Designing a nanobody against leucine-rich repeat-containing protein 20

The target is leucine-rich repeat-containing protein 20, isoform X2, from Euteleostomi, or possibly one domain of it: MGEAVANVARRINETVEEEKDTLDLSACKLINFPDAVYKVLRNVTEKIHVITLANNEFKSLTSKFITNFSQLRELNLEGNHLTKLPDVIGTMLHLTTINLARNKFTAFPEKLTDIKTLERINLEGNEISGG

The starting binder is a 120-residue nanobody: EVQLLESGGGEVQPGGSLRLSCAASGFTFSSYDMSWYRQAPGKQREWVSVINPGGRTLYAESVKGRFTISRDNAKNTLYLQMSSLRAEDTAVYYCAKISGGSSSGGPAYWGQGTLVTVKP

Structure prediction before any mutation:
Amino acid sequence: MGEAVANVARRINETVEEEKDTLDLSACKLINFPDAVYKVLRNVTEKIHVITLANNEFKSLTSKFITNFSQLRELNLEGNHLTKLPDVIGTMLHLTTINLARNKFTAFPEKLTDIKTLERINLEGNEISGG
Amino acid sequence: EVQLLESGGGEVQPGGSLRLSCAASGFTFSSYDMSWYRQAPGKQREWVSVINPGGRTLYAESVKGRFTISRDNAKNTLYLQMSSLRAEDTAVYYCAKISGGSSSGGPAYWGQGTLVTVKP
């Protein structure tokens, strides 16, 4: 817990100070997206087009995350424990790429078809059940 | 009752093409997302492609550029045009009616499957 918070804080500071278009919170042992991060990123949110949360411990992603980062072009969620996405994911206007590999989805998340810009989806290594 | 009947599978050489069909009945076909999935021997079933009521299509990266999903709502038929087939495409292909949303359940209905064999 403390190490994950400290690691996240370092990466957020790098993103803000270097004005990066990528927020890399991969392998940070996160269970959820920390609420404090939204405030720290307020002045740079519009510059962030790529977020990776790869190889964390997420079981769900909140509607707040989706609405706060609705300008994203690329979202990497591989290697988590996700079984679903918030319905508001379908309202993202710029997302072209989503990586959901190695999660716990049992079927294609249908709300993704509402994203007009989406071109690339990785759903390999999930738990799609045979009939 | 909902029925999904796949056809068009068979044996093909590497680089060959096949067109799969899925005849649907028992529901308002034009109102639902339709998908193809496949299951190779000894592997888990995997998603291949989806088409929504408006004709929006999405593909797994492993088949993108080689497979084309389409639907004919007047004939209640879903299609999968497969080209540039490879040995790793060998699988039973399933048509699926998806129940909507991102719930943790699988699709509500599956077809019986049609076997595609790409010779080594």

Residues are numbered sequentially along each chain, not by an antibody scheme. The site centres on a target helix carrying Glu110 and Thr113, flanked by hydrophobic residues such as Phe108, Leu118 and Ile121. The binder's CDR1 and CDR3 meet Glu110, its CDR2 surrounds Thr113 and the following loop, and its framework covers Phe108, Ile121, Leu123 and Ile128.

All structures and outcomes here are computed predictions, and real binding may differ. Each candidate is made from the baseline, the best design so far, and compared with it.

1. With D33Y in CDR1, the predicted association with the target deteriorates sharply. The binder's Asp33 lies against target Glu110, an unfavorable pairing of negative charges. Tyrosine removes that repulsion, yet the binder can no longer be placed reliably, perhaps because the ring is too large.

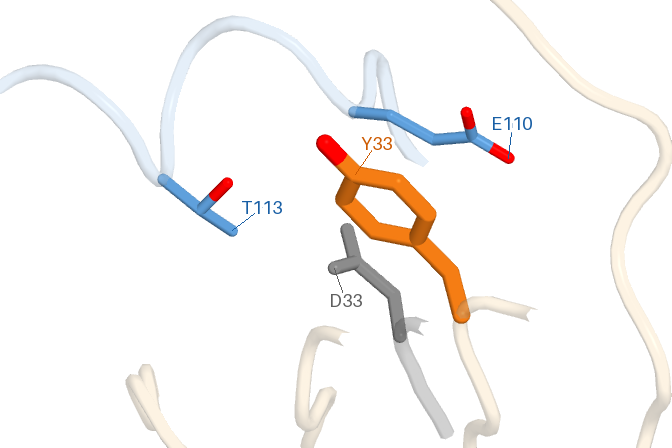
D33Y is shown with the old side chain in gray, the new one in orange, and target Glu110 and Thr113 in blue. Only one of the repeated predictions is pictured each time, with dashes for its possible hydrogen bonds; only those that persist from model to model count as bonds in the text.

2. With G100S and S102G in place in CDR3, predicted binding is about the same as for the baseline. The binder's Gly100 backbone hydrogen-bonds to target Glu110, which Ser100 only grazes, and position 102 stays peripheral. Binder Gly105 and Pro107 also lose their contacts with target Thr106 and Ala107, suggesting that these are dispensable. Neither swap is kept.

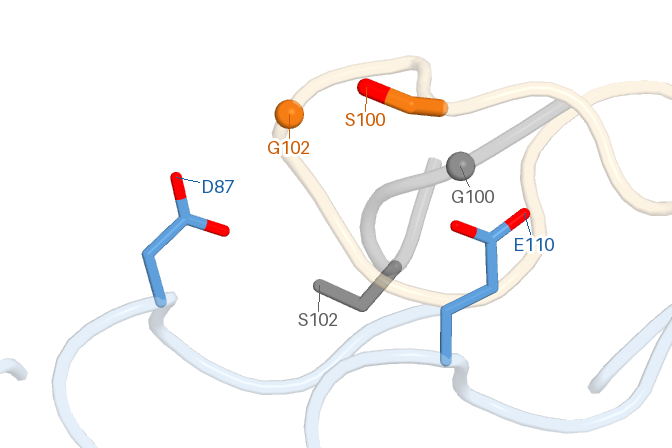
G100S and S102G appear with target Asp87 and Glu110, the old binder laid onto the new pose.

3. The variant with S99K and S102Y in CDR3 is predicted to bind about as strongly as the baseline. Both binder serines only brush the target, whereas Lys99 bonds through its backbone to target Glu110 and Tyr102 rests on target Leu85, Pro86 and Asp87. Binder Pro107 leaves target Ala107, which may offset the gains. The baseline stands.

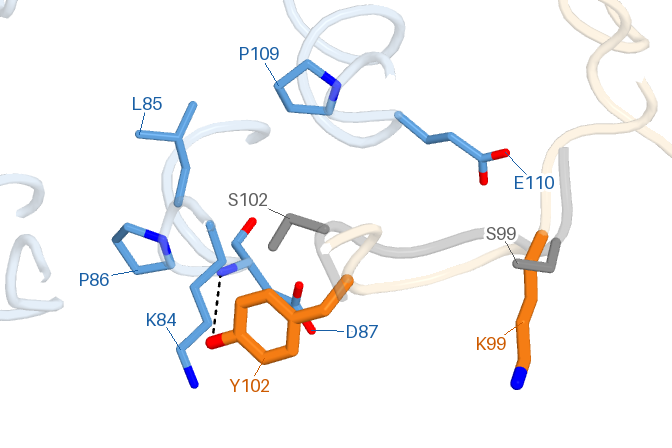
S99K and S102Y are shown with target Leu85, Pro86, Asp87 and Glu110.

4. With R56S in CDR2, computed binding comes out much weaker than for the baseline. The binder's Arg56 lies along target Thr113 and Lys116 and hydrogen-bonds to the backbone of Ile115, Lys116 and Leu118. The candidate has no dependable pose, plausibly because serine cannot match arginine's reach to those carbonyls.

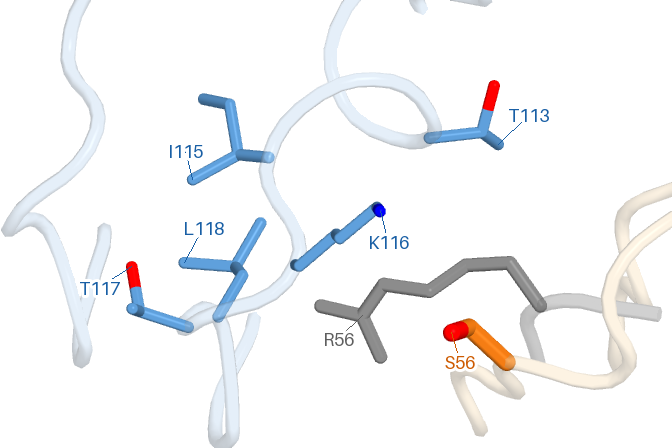
R56S is shown with target Thr113, Ile115, Lys116 and Leu118.

5. With D33W, the modelled association deteriorates greatly. The binder's aspartate beside target Glu110 gives way to the largest side chain, and no convincing complex emerges. As with tyrosine, bulk probably outweighs any benefit of removing the charge.

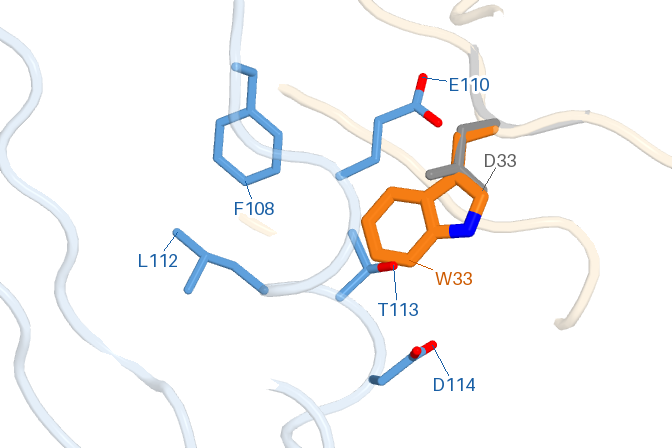
The D33W variant is laid onto the earlier pose, near target Phe108, Glu110 and Thr113.

6. With N52D in place in CDR2, predicted binding is far weaker than for the baseline. The binder's Asn52 sits against target Thr113, while the aspartate version finds no reliable placement. The two side chains have similar shapes, so the likely cause is the added charge or the loss of the amide as a hydrogen-bond donor.

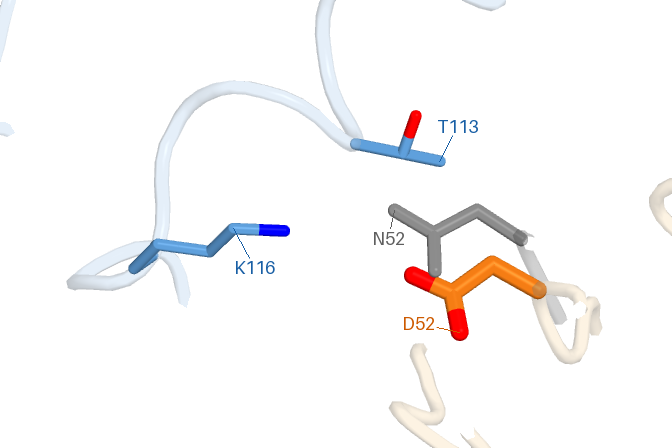
N52D appears beside target Thr113 and Lys116.

7. The variant with S102Q and G106L in CDR3 is expected to bind less strongly. The binder's position 102 remains marginal, and Leu106 gives up glycine's light touch on target Thr106 and Ala107. Binder Asp33 and Pro107 also stop packing against target Glu110 and Ala107, respectively. Replacing a flexible glycine may distort the loop, but the effects of the swaps cannot be separated.

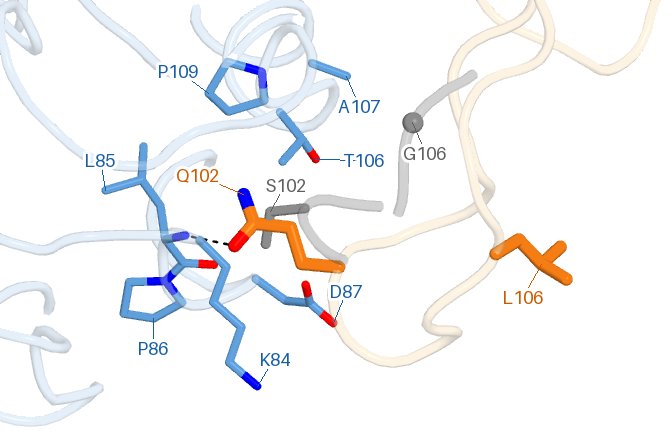
S102Q and G106L are shown with target Asp87, Thr106 and Ala107.

8. With V50W in CDR2 and G100Y in CDR3, computed binding comes out far weaker. In the baseline, binder Val50 nestles against target Phe108 and Thr113, and the binder's Gly100 backbone bonds to target Glu110. The candidate has no trustworthy pose. Either large ring could crowd the interface, so neither takes the blame alone.

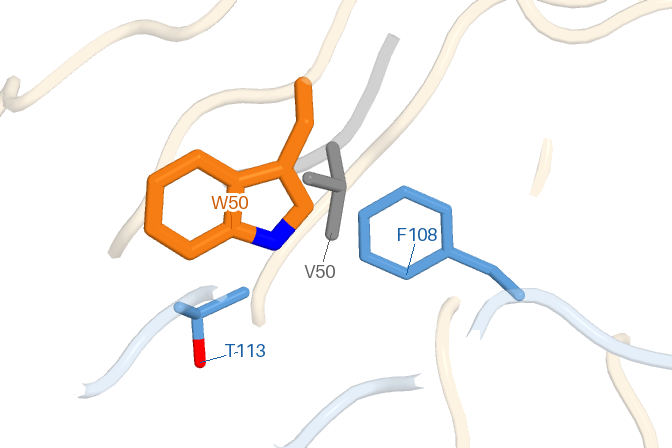
V50W is shown with target Phe108 and Thr113.

9. With D33V, the predicted association improves. The binder's Val33 still lies against target Glu110, now without a like charge, and binder Asn52 gains a hydrogen bond to the target's Thr113 backbone. Set beside the tyrosine and tryptophan results, this suggests that the position needs a side chain both neutral and compact. This candidate becomes the baseline.

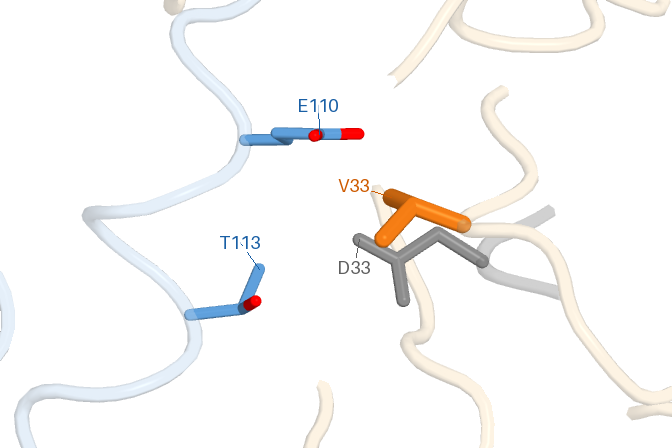
D33V appears beside target Glu110 and Thr113.

10. With I98G and A108T in place in CDR3, predicted binding is stronger than for the baseline. The binder's Ile98 presses on target Glu110, which Gly98 hardly reaches, and binder position 108 has no lasting target contact before or after. These contacts do not explain the gain, although a change in loop shape might. Both swaps join D33V in the new baseline.

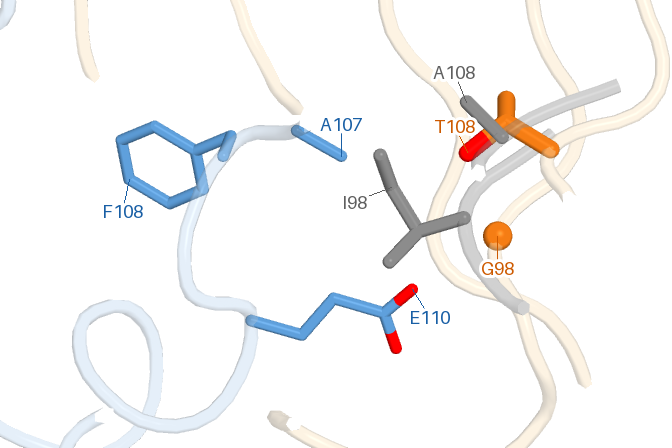
I98G and A108T are shown with target Ala107, Phe108 and Glu110.

11. The variant with L58Y in CDR2 is predicted to bind much less strongly. Like leucine, the binder's Tyr58 contacts target Thr113, Leu118 and Ile121, and it adds a hydrogen bond to the Leu118 backbone. However, binder Asn52 loses a hydrogen bond to target Thr113, while binder Arg56 loses its packing there and its bond to the target's Ile115 backbone. The longer side chain seems to unsettle its neighbors.

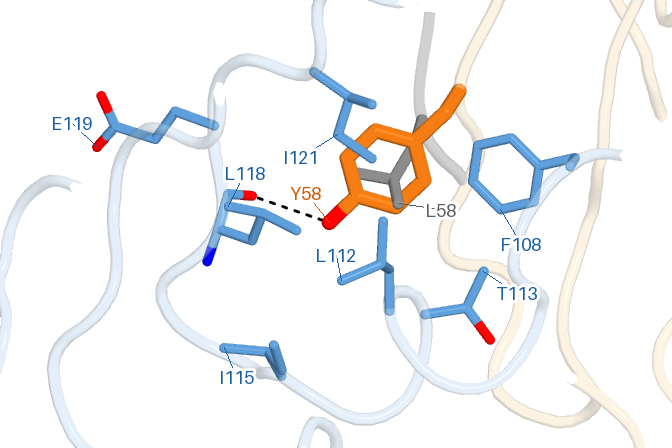
L58Y is shown among target Thr113, Ile115, Leu118 and Ile121.

12. With V50L, modelled binding comes out much weaker than for the baseline. The binder's Leu50 touches target Phe108 and Thr113, as valine does, but Thr113 loses its hydrogen bonds with binder Asn52 and its packing with binder Arg56. A single extra carbon may be enough to wedge CDR2 away from the helix.

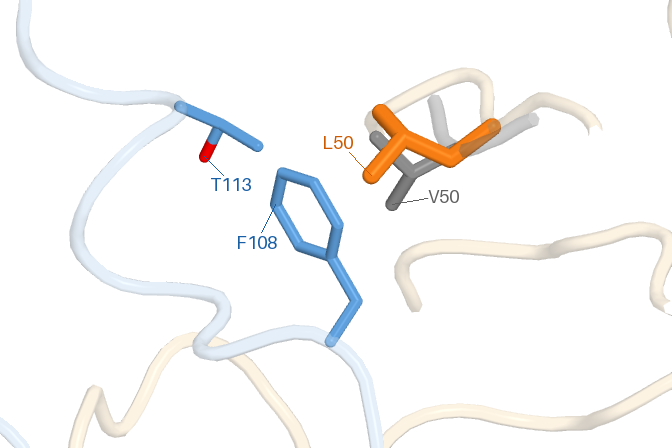
V50L appears with target Phe108 and Thr113.

13. With S103N in CDR3, the predicted association seems to hold. The binder's Ser103 hydrogen-bonds to the target's Leu85 backbone and to Asp87. Asparagine, also neutral and polar, keeps only the backbone bond, so the link to Asp87 appears dispensable. The baseline retains serine.

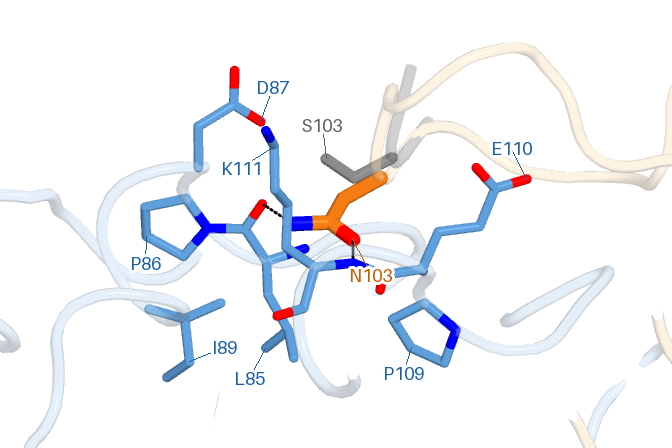
S103N is shown near target Leu85, Pro86 and Asp87.

14. With S99Y in place, computed binding is far weaker than for the baseline. In this baseline, binder Ser99 hydrogen-bonds to target Glu110 through both backbone and side chain. Tyrosine instead leans on target Phe108 and Glu110, and the pose shifts. Framework residues Glu61 and Lys64 gain contacts with target Ile121 and Glu119, but binder Val33 leaves Glu110, and binder Val50 and Asn52 lose contacts with target Thr113. Gains at the edge apparently cannot repay losses at the centre.

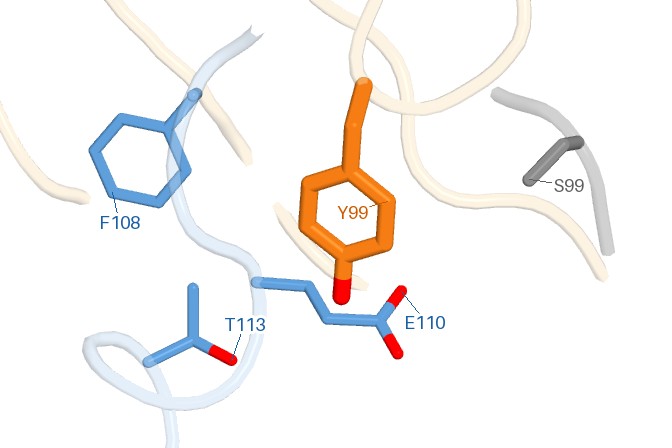
S99Y appears with target Phe108, Glu110 and Thr113, the old binder laid onto the new pose.

15. The L58I variant is expected to bind less strongly. The binder's Ile58 still meets target Thr113 and Ile121 but no longer packs against Leu118. Isoleucine is the same size as leucine and branches closer to the backbone, so shape probably accounts for the difference.

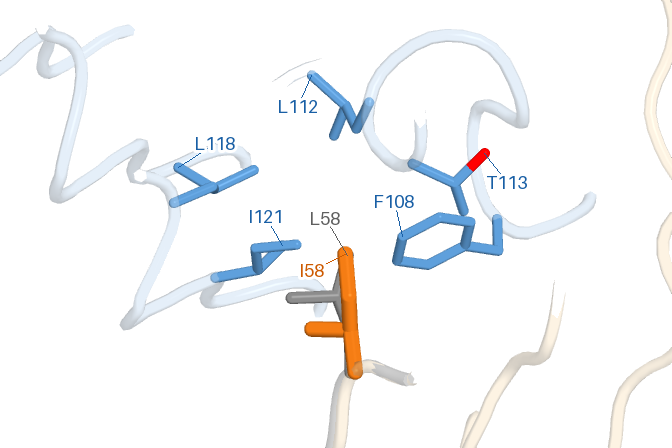
L58I is shown with target Thr113, Leu118 and Ile121.

16. With R56S and S103D, predicted binding comes out weaker than for the baseline. The binder's Ser56 only skims target Thr113 and lacks arginine's bonds to the Ile115 and Leu118 backbone. Binder Asp103 loses serine's bonds to target Leu85 and Asp87 and brings a negative charge near target Asp87 and Glu110. R56S alone is harmful in candidate 4, but either swap could contribute here.

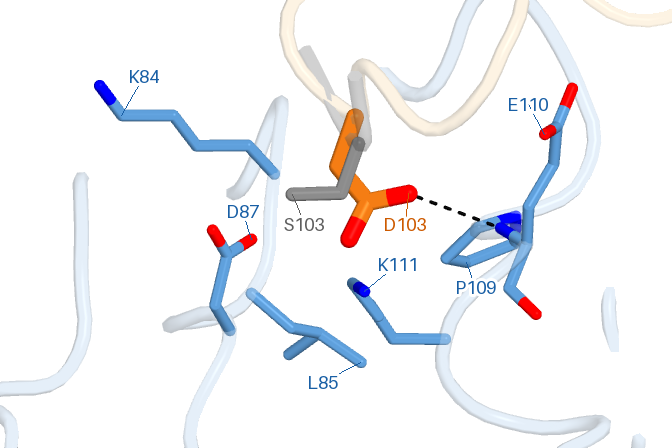
S103D is shown near target Leu85, Asp87, Pro109 and Glu110.

17. With L58H, the modelled association seems to hold. The binder's His58 preserves leucine's packing against target Thr113, Leu118 and Ile121. Binder Arg56 trades its bonds to the target backbone at Ile115 and Leu118 for bonding at Thr113. Fit may therefore matter more than strict hydrophobicity at position 58. The swap is not carried forward.

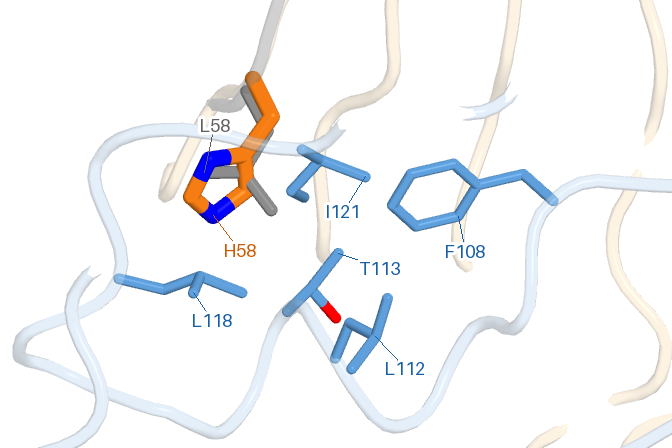
L58H appears among target Thr113, Leu118 and Ile121.

The best design is candidate 10, which carries D33V, I98G and A108T. Its interface is modelled with confidence, and its predicted binding is far better than that of the starting design.

Its sequence is: EVQLLESGGGEVQPGGSLRLSCAASGFTFSSYVMSWYRQAPGKQREWVSVINPGGRTLYAESVKGRFTISRDNAKNTLYLQMSSLRAEDTAVYYCAKGSGGSSSGGPTYWGQGTLVTVKP

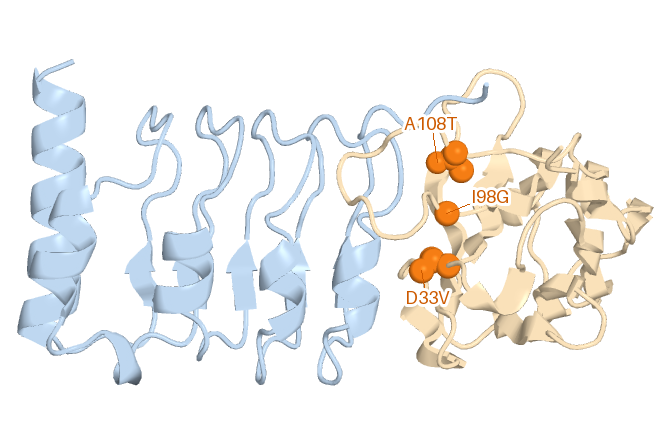
The whole final complex shows the target in pale blue, the binder in pale orange, and the side chains that differ from the start as orange spheres.

The predictions favor a binder that fits closely around target Thr113. In CDR2, that means a small hydrophobic Val50, a neutral amide at Asn52, and a long hydrogen-bond donor at Arg56 to reach the target backbone. Binder position 58 should reach target Leu118 without loosening the hold on Thr113, as leucine and histidine do. The framework's Tyr37 and Trp47 cover the neighboring hydrophobic surface, and its Glu61 forms a salt bridge with target Arg120, although no swap tests these.

Around target Glu110, the predictions favor compact, neutral binder residues: valine at 33 and a hydrogen-bonding serine at 99, with Gly98 and Thr108 supported only as a pair. Binder position 103 accepts serine or asparagine. The changes predicted to do harm are aromatic rings at binder positions 33 and 99, extra bulk at 50, negative charge at 33 or 52, a short side chain at 56, and tyrosine or isoleucine at 58.